Researcher: The target is a DUF3365 domain-containing protein from Phaeodactylibacter sp.

Target sequence: MKWKTIALTGLFALLSFFACTNNTASNEPAARQEAPLELTAEEREAFLEKGSYITATTFSALSGKLRSALQEEGVPGAVAYCNLVAYPLVDSLSQVHQATIRRTSLKIRNPKDKPTATELAVLETYHANAEKGASLLPGVVAIDQSTVAYYAPILTQELCLQCHGKIGETLKAEDYTLVKELYPEDEAIGYQSGDLRGMWSVTFRR

Starting minibinder: SIVEDLVDAIRELSEYMPEDDVVLVAYYMMKDVLDNKKISPEEKEEFKELVKGILSPENRERFEELLADD

Co-folded model of the target and the binder:
Amino acid sequence: MKWKTIALTGLFALLSFFACTNNTASNEPAARQEAPLELTAEEREAFLEKGSYITATTFSALSGKLRSALQEEGVPGAVAYCNLVAYPLVDSLSQVHQATIRRTSLKIRNPKDKPTATELAVLETYHANAEKGASLLPGVVAIDQSTVAYYAPILTQELCLQCHGKIGETLKAEDYTLVKELYPEDEAIGYQSGDLRGMWSVTFRR
Amino acid sequence: SIVEDLVDAIRELSEYMPEDDVVLVAYYMMKDVLDNKKISPEEKEEFKELVKGILSPENRERFEELLADD
């Protein structure tokens, strides 16, 4: 009597709870708040646009004063600007955009710019593509379920060569002495216009 | 000076960003300036006044409100 009553109630409750479990499973989609690892096409396009906006505005803010410092004070002025101003500005923009904004490269001047393992892999891909004469394009990738990265190449412009060119050509030896005093492990020289200088690396929470 | 260079960077942003975002950049840079031990108290006050000078009256008021909430 008791055993059969439990079994009948259990089967009815399971069928009713299966229907309620379907309603409870509908409630459980709200508990599944984790983003999938891969990006949808809409997410990819949105992060490409956001990364492009962030990097363009950050570059514009950095380059305006850098250009005038270089023209008026030469390499010593440009290096002082980068050392004292560029990082506070980029950090402030990172907070406004709720992102981590970095510039990094295979040949670094400031040790702070050393690539992470993920960034290094992307830089090596850009380098290989540049050697083949392929176009270098921005990209977006999900790092994990909560993190998206935007990468964009940075090419050497003619203006950059006073600080990053060949010593004794576009970069004066006496100017490089100052660079080495500030950055004893500097590797960021020997460039020509159009060379891959590095990349933007912008990290978002999704 | 470092203060003038920081303010010039904010001025450049106003050509490319919405006013609300520029005010936030100015606010966060002011917080970084306040924490920077290499910047004198006089330079910190100069930075604040120069930032206010490049903001519109509305954005100047918003900048002051953000600082007061700290």

Modeller: All structures and binding effects here come from computation rather than measurement.

Researcher: What does P18Y+L24S do to the binder?

Modeller: Predicted affinity is lower. Loop residue P18 grazes the target's Y53, and L24 in helix 2 grazes its V96, while the variant has no reliable placement. Losing a rigid proline or a helix-friendly leucine may unsettle the binder, so the starting design remains the running best.

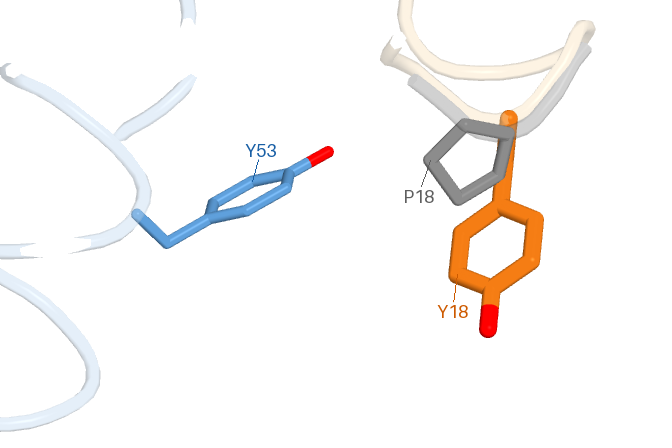
P18Y near the target's Y53, with the old side chain gray, the new one orange and target residues blue. Each close-up shows one of several predicted models, with close polar atoms joined by dashes; some don't hold up in repeat predictions, and the text doesn't count them.

Researcher: How about A9M+D21L?

Modeller: That gives much lower predicted affinity. Originally A9 in helix 1 rests against the target's L89, and D21 in helix 2 against its V96. With both enlarged and the charge gone, the binder cannot be docked with confidence, and either swap could be responsible.

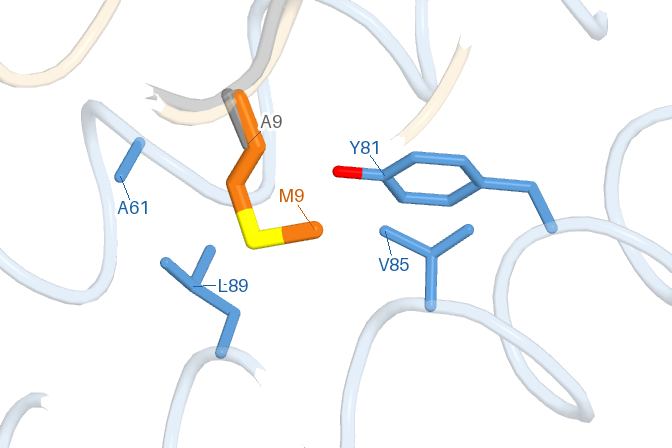
A9M laid onto the earlier pose, with the target's A61, Y81, V85 and L89.

Researcher: And A9V+D21L?

Modeller: Again predicted affinity is far lower, with no dependable binding mode. A smaller replacement for A9 beside the target's L89 does not help. Suspicion falls on the shared D21L, though it is not tested alone.

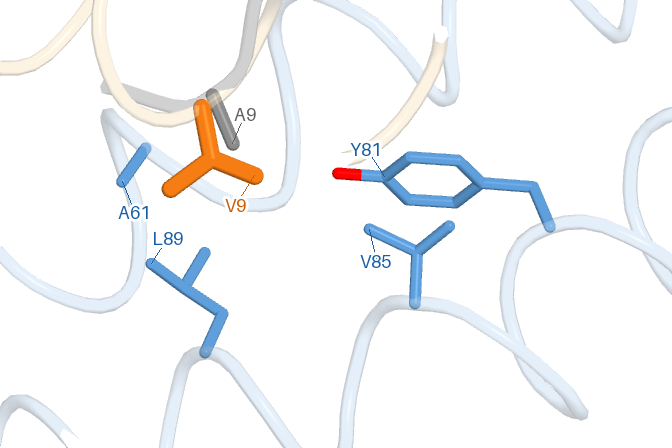
A9V laid onto the earlier pose, with the target's A61, Y81, V85 and L89.

Researcher: What happens with D21E+D32H, both in helix 2?

Modeller: Predicted affinity is higher, making this the running best. E21 keeps the charge and reaches lightly toward the target's Y53, V96 and H97. Where D32 only skims the target's P88, D91 and S92, H32 sits against P88 and hydrogen-bonds to D91. Replacing an acid near another acid with a hydrogen-bond donor plausibly helps, though the swaps share the credit. The binder's M29 also gains packing with the target's S92, while its D5 loses Y81.

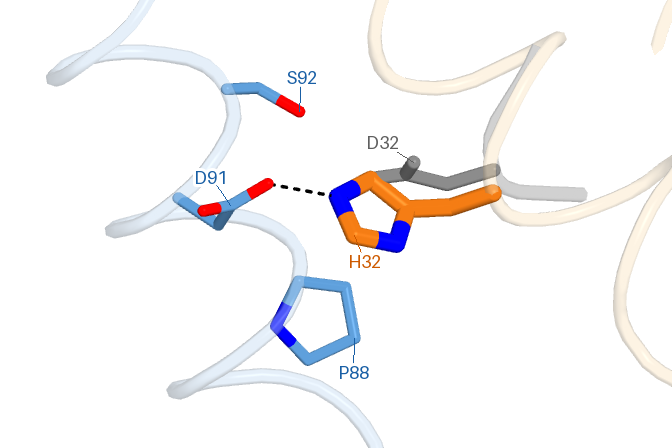
D32H with the target's P88, D91 and S92.

Researcher: What about R11K in helix 1?

Modeller: Predicted affinity is essentially unchanged. Neither side chain makes lasting contact with the target, and both are positively charged. R11 stays.

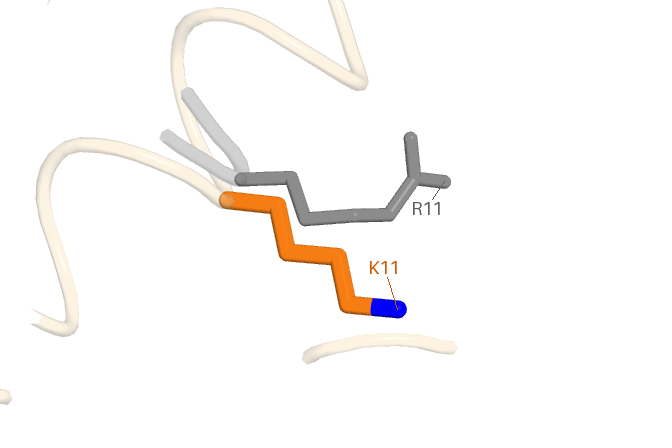
R11K, with no target residue close enough to draw.

Researcher: And L6E, in the same helix?

Modeller: This single swap leaves predicted affinity much lower. L6 lies against the target's V85, and with glutamate no convincing complex emerges. A charge is probably costly on that hydrophobic surface.

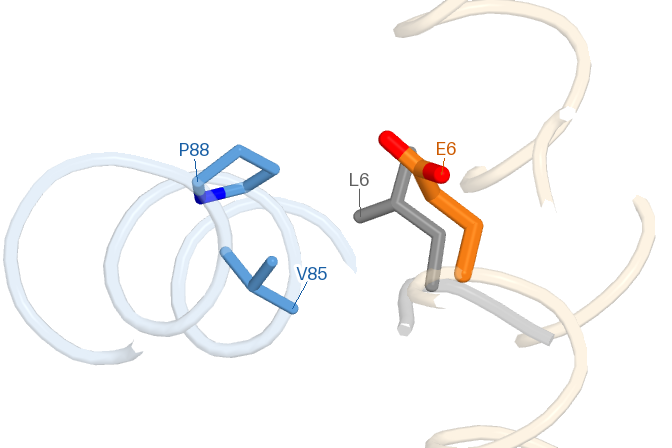
L6E with the target's V85 and P88.

Researcher: How does E12D fare?

Modeller: Predicted affinity hardly moves. E12 in helix 1 just brushes the target's G64, and the shorter aspartate makes no consistent contact, suggesting that this touch matters little. The running best keeps E12.

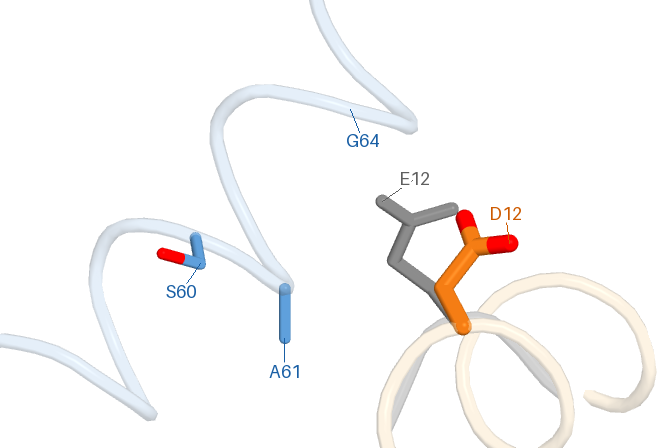
E12D with the target's S60, A61 and G64.

Researcher: What comes of D5T+L13M, both in helix 1?

Modeller: The pair has higher predicted affinity and becomes the running best. D5 forms a salt bridge with the target's K65, whereas T5 nestles against its Y81 and V85, which may suit threonine's methyl group. L13 contacts the target's A61 and L93, and the flexible M13 contacts A61 and L89. The binder's H32 also picks up the target's Y87. Better nonpolar fit may outweigh the lost salt bridge, but neither swap is isolated.

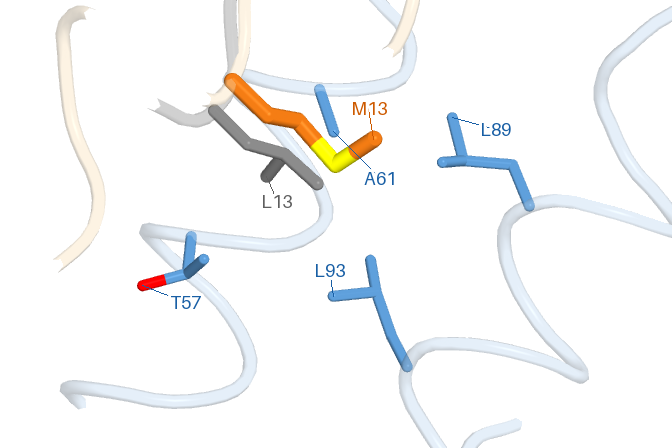
L13M with the target's T57, A61, L89 and L93.

Researcher: What about D8N+E21L?

Modeller: Predicted affinity is much lower, and the binder's placement becomes uncertain. In the running best, D8 in helix 1 lies against the target's K65, while E21 hydrogen-bonds to its Y53 and leans on Y53 and V96. Asparagine gives up the charge beside the lysine, and leucine cannot make that hydrogen bond. Either loss could matter.

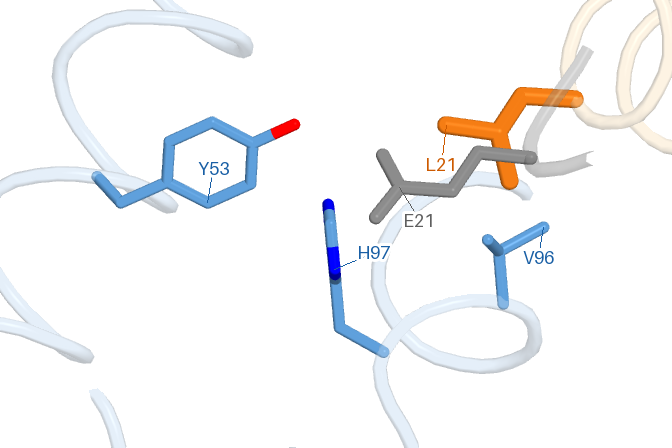
E21L with the target's Y53, V96 and H97.

Researcher: And E21G+M29L?

Modeller: Far lower predicted affinity results, without a trustworthy model of the complex. Glycine removes the side chain that meets the target's Y53 and V96, and may loosen helix 2. Leucine changes the shape at M29, which covers the target's P88, L89 and S92. This trial cannot separate those effects.

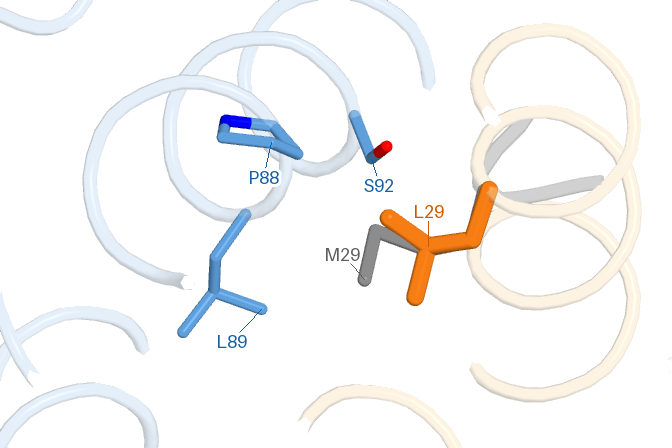
M29L laid onto the earlier pose, with the target's P88, L89 and S92.

Researcher: What does P18I+E21G do?

Modeller: Here too predicted affinity is much lower, and no clear docking appears. P18 has only a glancing contact with the target's Y53, while E21 hydrogen-bonds to it. The recurring E21G is a likely cause, although losing the loop proline may contribute.

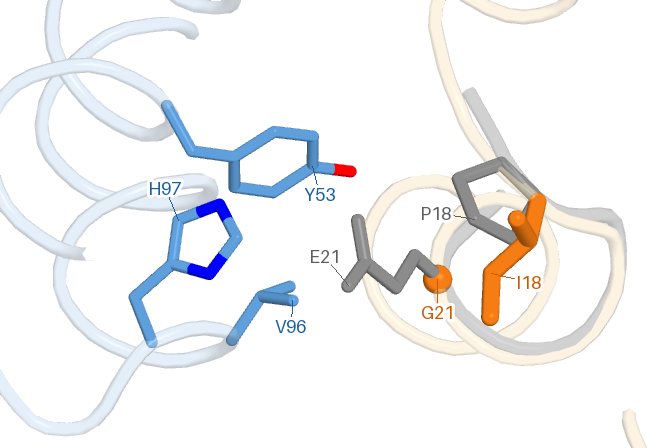
P18I+E21G laid onto the earlier pose, with the target's Y53, V96 and H97.

Researcher: How about M17V+E21M?

Modeller: Predicted affinity is lower by a wide margin. M17 in the loop lies across the target's T57 and L93, but the shorter V17 scarcely reaches T57. M21 meets Y53, T57 and L93 without the hydrogen bond to Y53. The binder's V25 gains L93, yet its T5, M13 and M29 lose the target's Y81, L89 and S92, respectively. The new nonpolar contacts apparently cannot offset these losses.

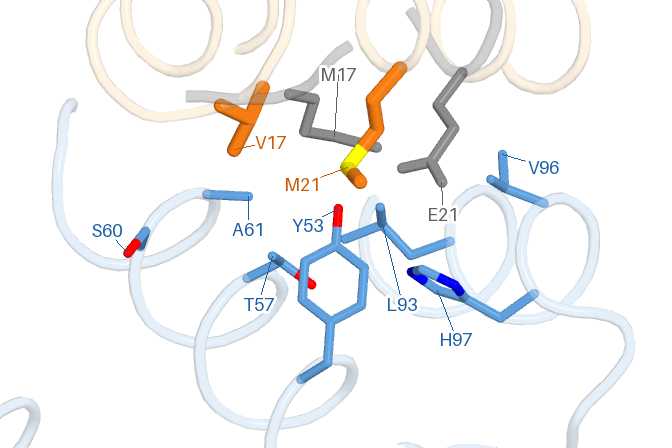
M17V+E21M with the target's Y53, T57, S60, A61, L93, V96 and H97.

Researcher: And L6V+E12L?

Modeller: That variant has lower predicted affinity. V6 still meets the target's V85. E12 rests against the target's G64 and K65 in the running best, but L12 keeps only G64. The binder's T5 also loses the target's V85, and its H32 loses Y87. A smaller side chain at 6 or the missing charge near K65 could be responsible.

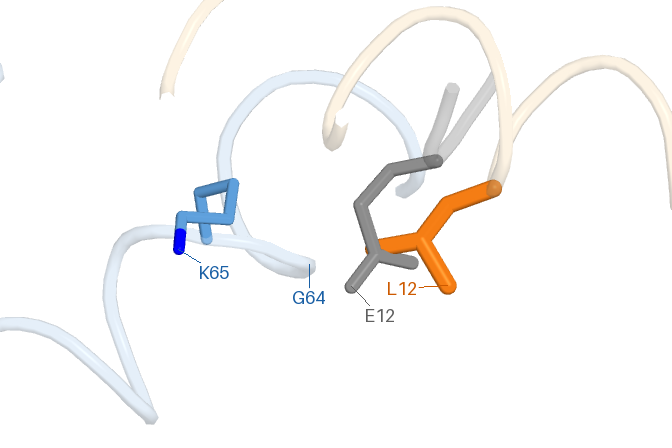
E12L with the target's G64 and K65.

Researcher: What happens with M13Y+E21Y?

Modeller: Predicted affinity ends up far lower, with no credible bound arrangement. Tyrosine may be too bulky where M13 fits against the target's A61 and L89, or a poor substitute for E21 beside its Y53. Every nonacidic replacement at 21 so far fares badly, though always alongside another swap.

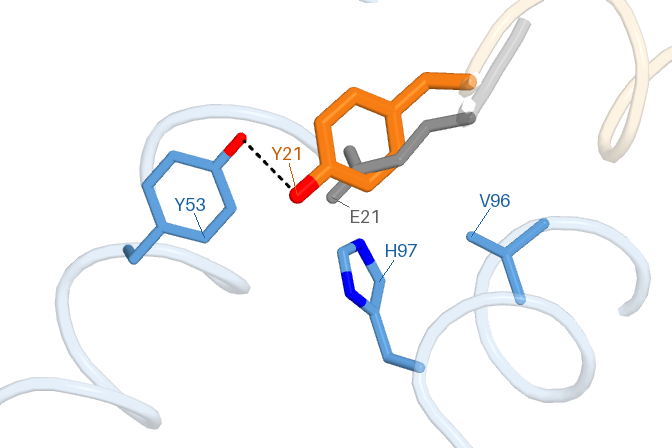
E21Y with the target's Y53, V96 and H97.

Researcher: What about M29L+H32Q?

Modeller: Predicted affinity stays about level, so neither swap is carried forward. L29 keeps the target's P88 and S92 but loses L89, which the binder's A9 now touches. Q32 gives up histidine's contacts with the target's Y87 and D91, stays against P88, and hydrogen-bonds to the P88 backbone and S92. These exchanges may balance out. Tolerance of M29L here also points toward E21G as the trouble in their earlier pairing.

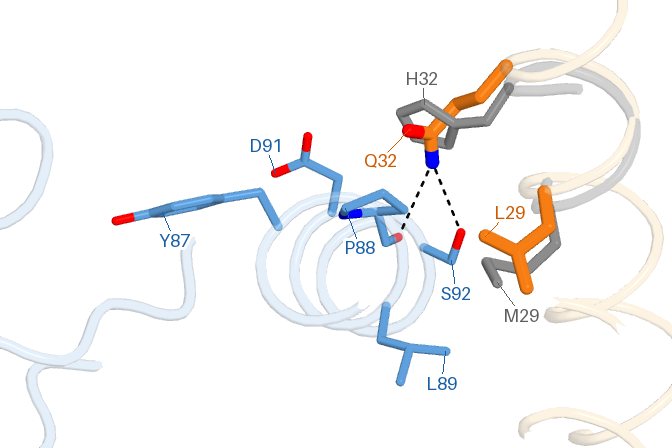
M29L+H32Q with the target's Y87, P88, L89, D91 and S92.

Researcher: And M17Q+V25F?

Modeller: The pair shows much lower predicted affinity, and its position on the target is unresolved. Glutamine puts a polar group where M17 meets the target's T57 and L93. V25 in helix 2 only skirts the target's S92, L93 and V96, but there may be too little room for phenylalanine. Either change could disrupt the fit.

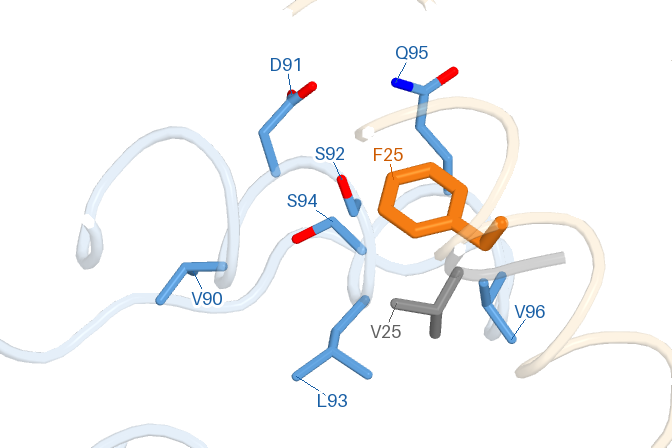
V25F laid onto the earlier pose, with target residues V90 through V96.

Researcher: What does A9I do?

Modeller: Predicted affinity is higher, and this is the new running best. A9 has no persistent target contact in the previous running best, whereas I9 reaches the target's A61, K65, Y81, V85 and L89. Isoleucine appears to fill a largely hydrophobic hollow. The binder's Y16 gains the target's T57, while its T5 loses V85 and its M29 loses some packing with S92. Since position 9 accepts a larger residue here, D21L looks more suspect in the earlier A9M and A9V pairs, though the background differs.

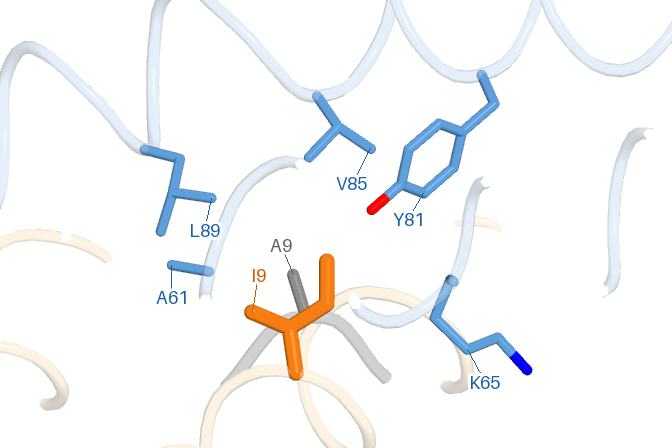
A9I with the target's A61, K65, Y81, V85 and L89.

Researcher: How about Y16L+M29F?

Modeller: Predicted affinity is much lower. Y16 in helix 1 lies along the target's T57 and S60 and hydrogen-bonds to its A61 backbone, while L16 only brushes Y53 and S60. F29 touches the target's L89 and S92 but loses methionine's P88 contact and the backbone hydrogen bond to S92. Both sites give up interactions, so neither swap can be blamed alone.

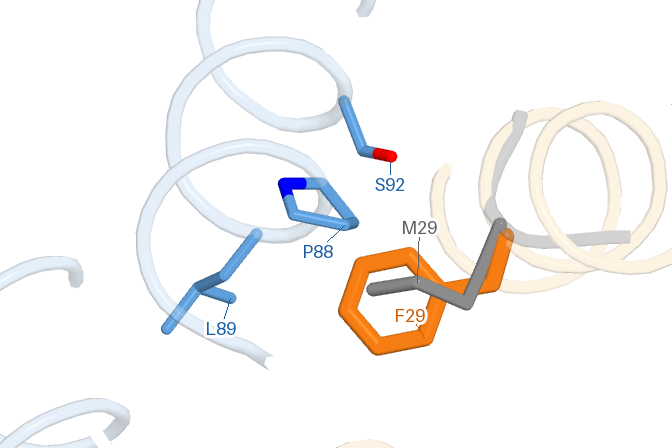
M29F with the target's P88, L89 and S92.

Researcher: Which design is best overall?

Modeller: The one carrying D5T+A9I+L13M+D21E+D32H, with a confidently modelled interface and far higher predicted affinity than the start.

Final sequence: SIVETLVDIIREMSEYMPEDEVVLVAYYMMKHVLDNKKISPEEKEEFKELVKGILSPENRERFEELLADD

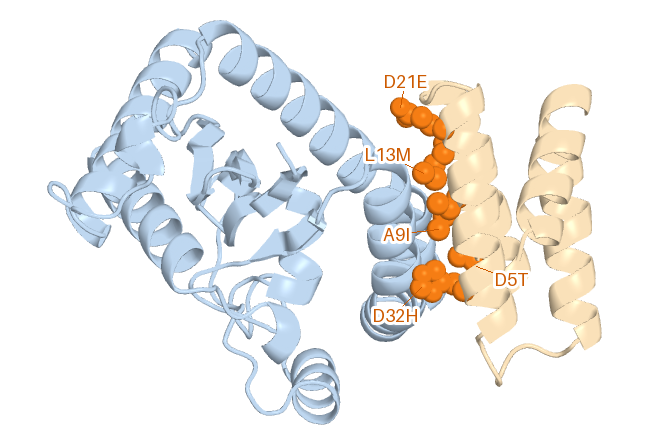
The final complex, with the target pale blue, the binder pale orange and side chains that differ from the start as orange spheres.

Researcher: What does this target want from a binder?

Modeller: The predictions favor nonpolar side chains at binder positions 6, 9, 13, 17 and 29, covering the target's A61, Y81, V85, P88, L89 and L93. The clearest single-swap evidence supports isoleucine at 9 and keeping charge away from 6. Around that patch, they favor binder T5 by the target's Y81, D8 paired with K65, Y16 along T57 to A61, E21 hydrogen-bonded to Y53, and a hydrogen-bonding residue such as histidine at 32, near P88 and D91. The binder's I2 and Y28 also touch the target but are untested.

The predictions argue against removing the acid at 21, replacing M17, Y16 or P18, and adding aromatic bulk at 13, 25 or 29, though those warnings all rest on paired swaps.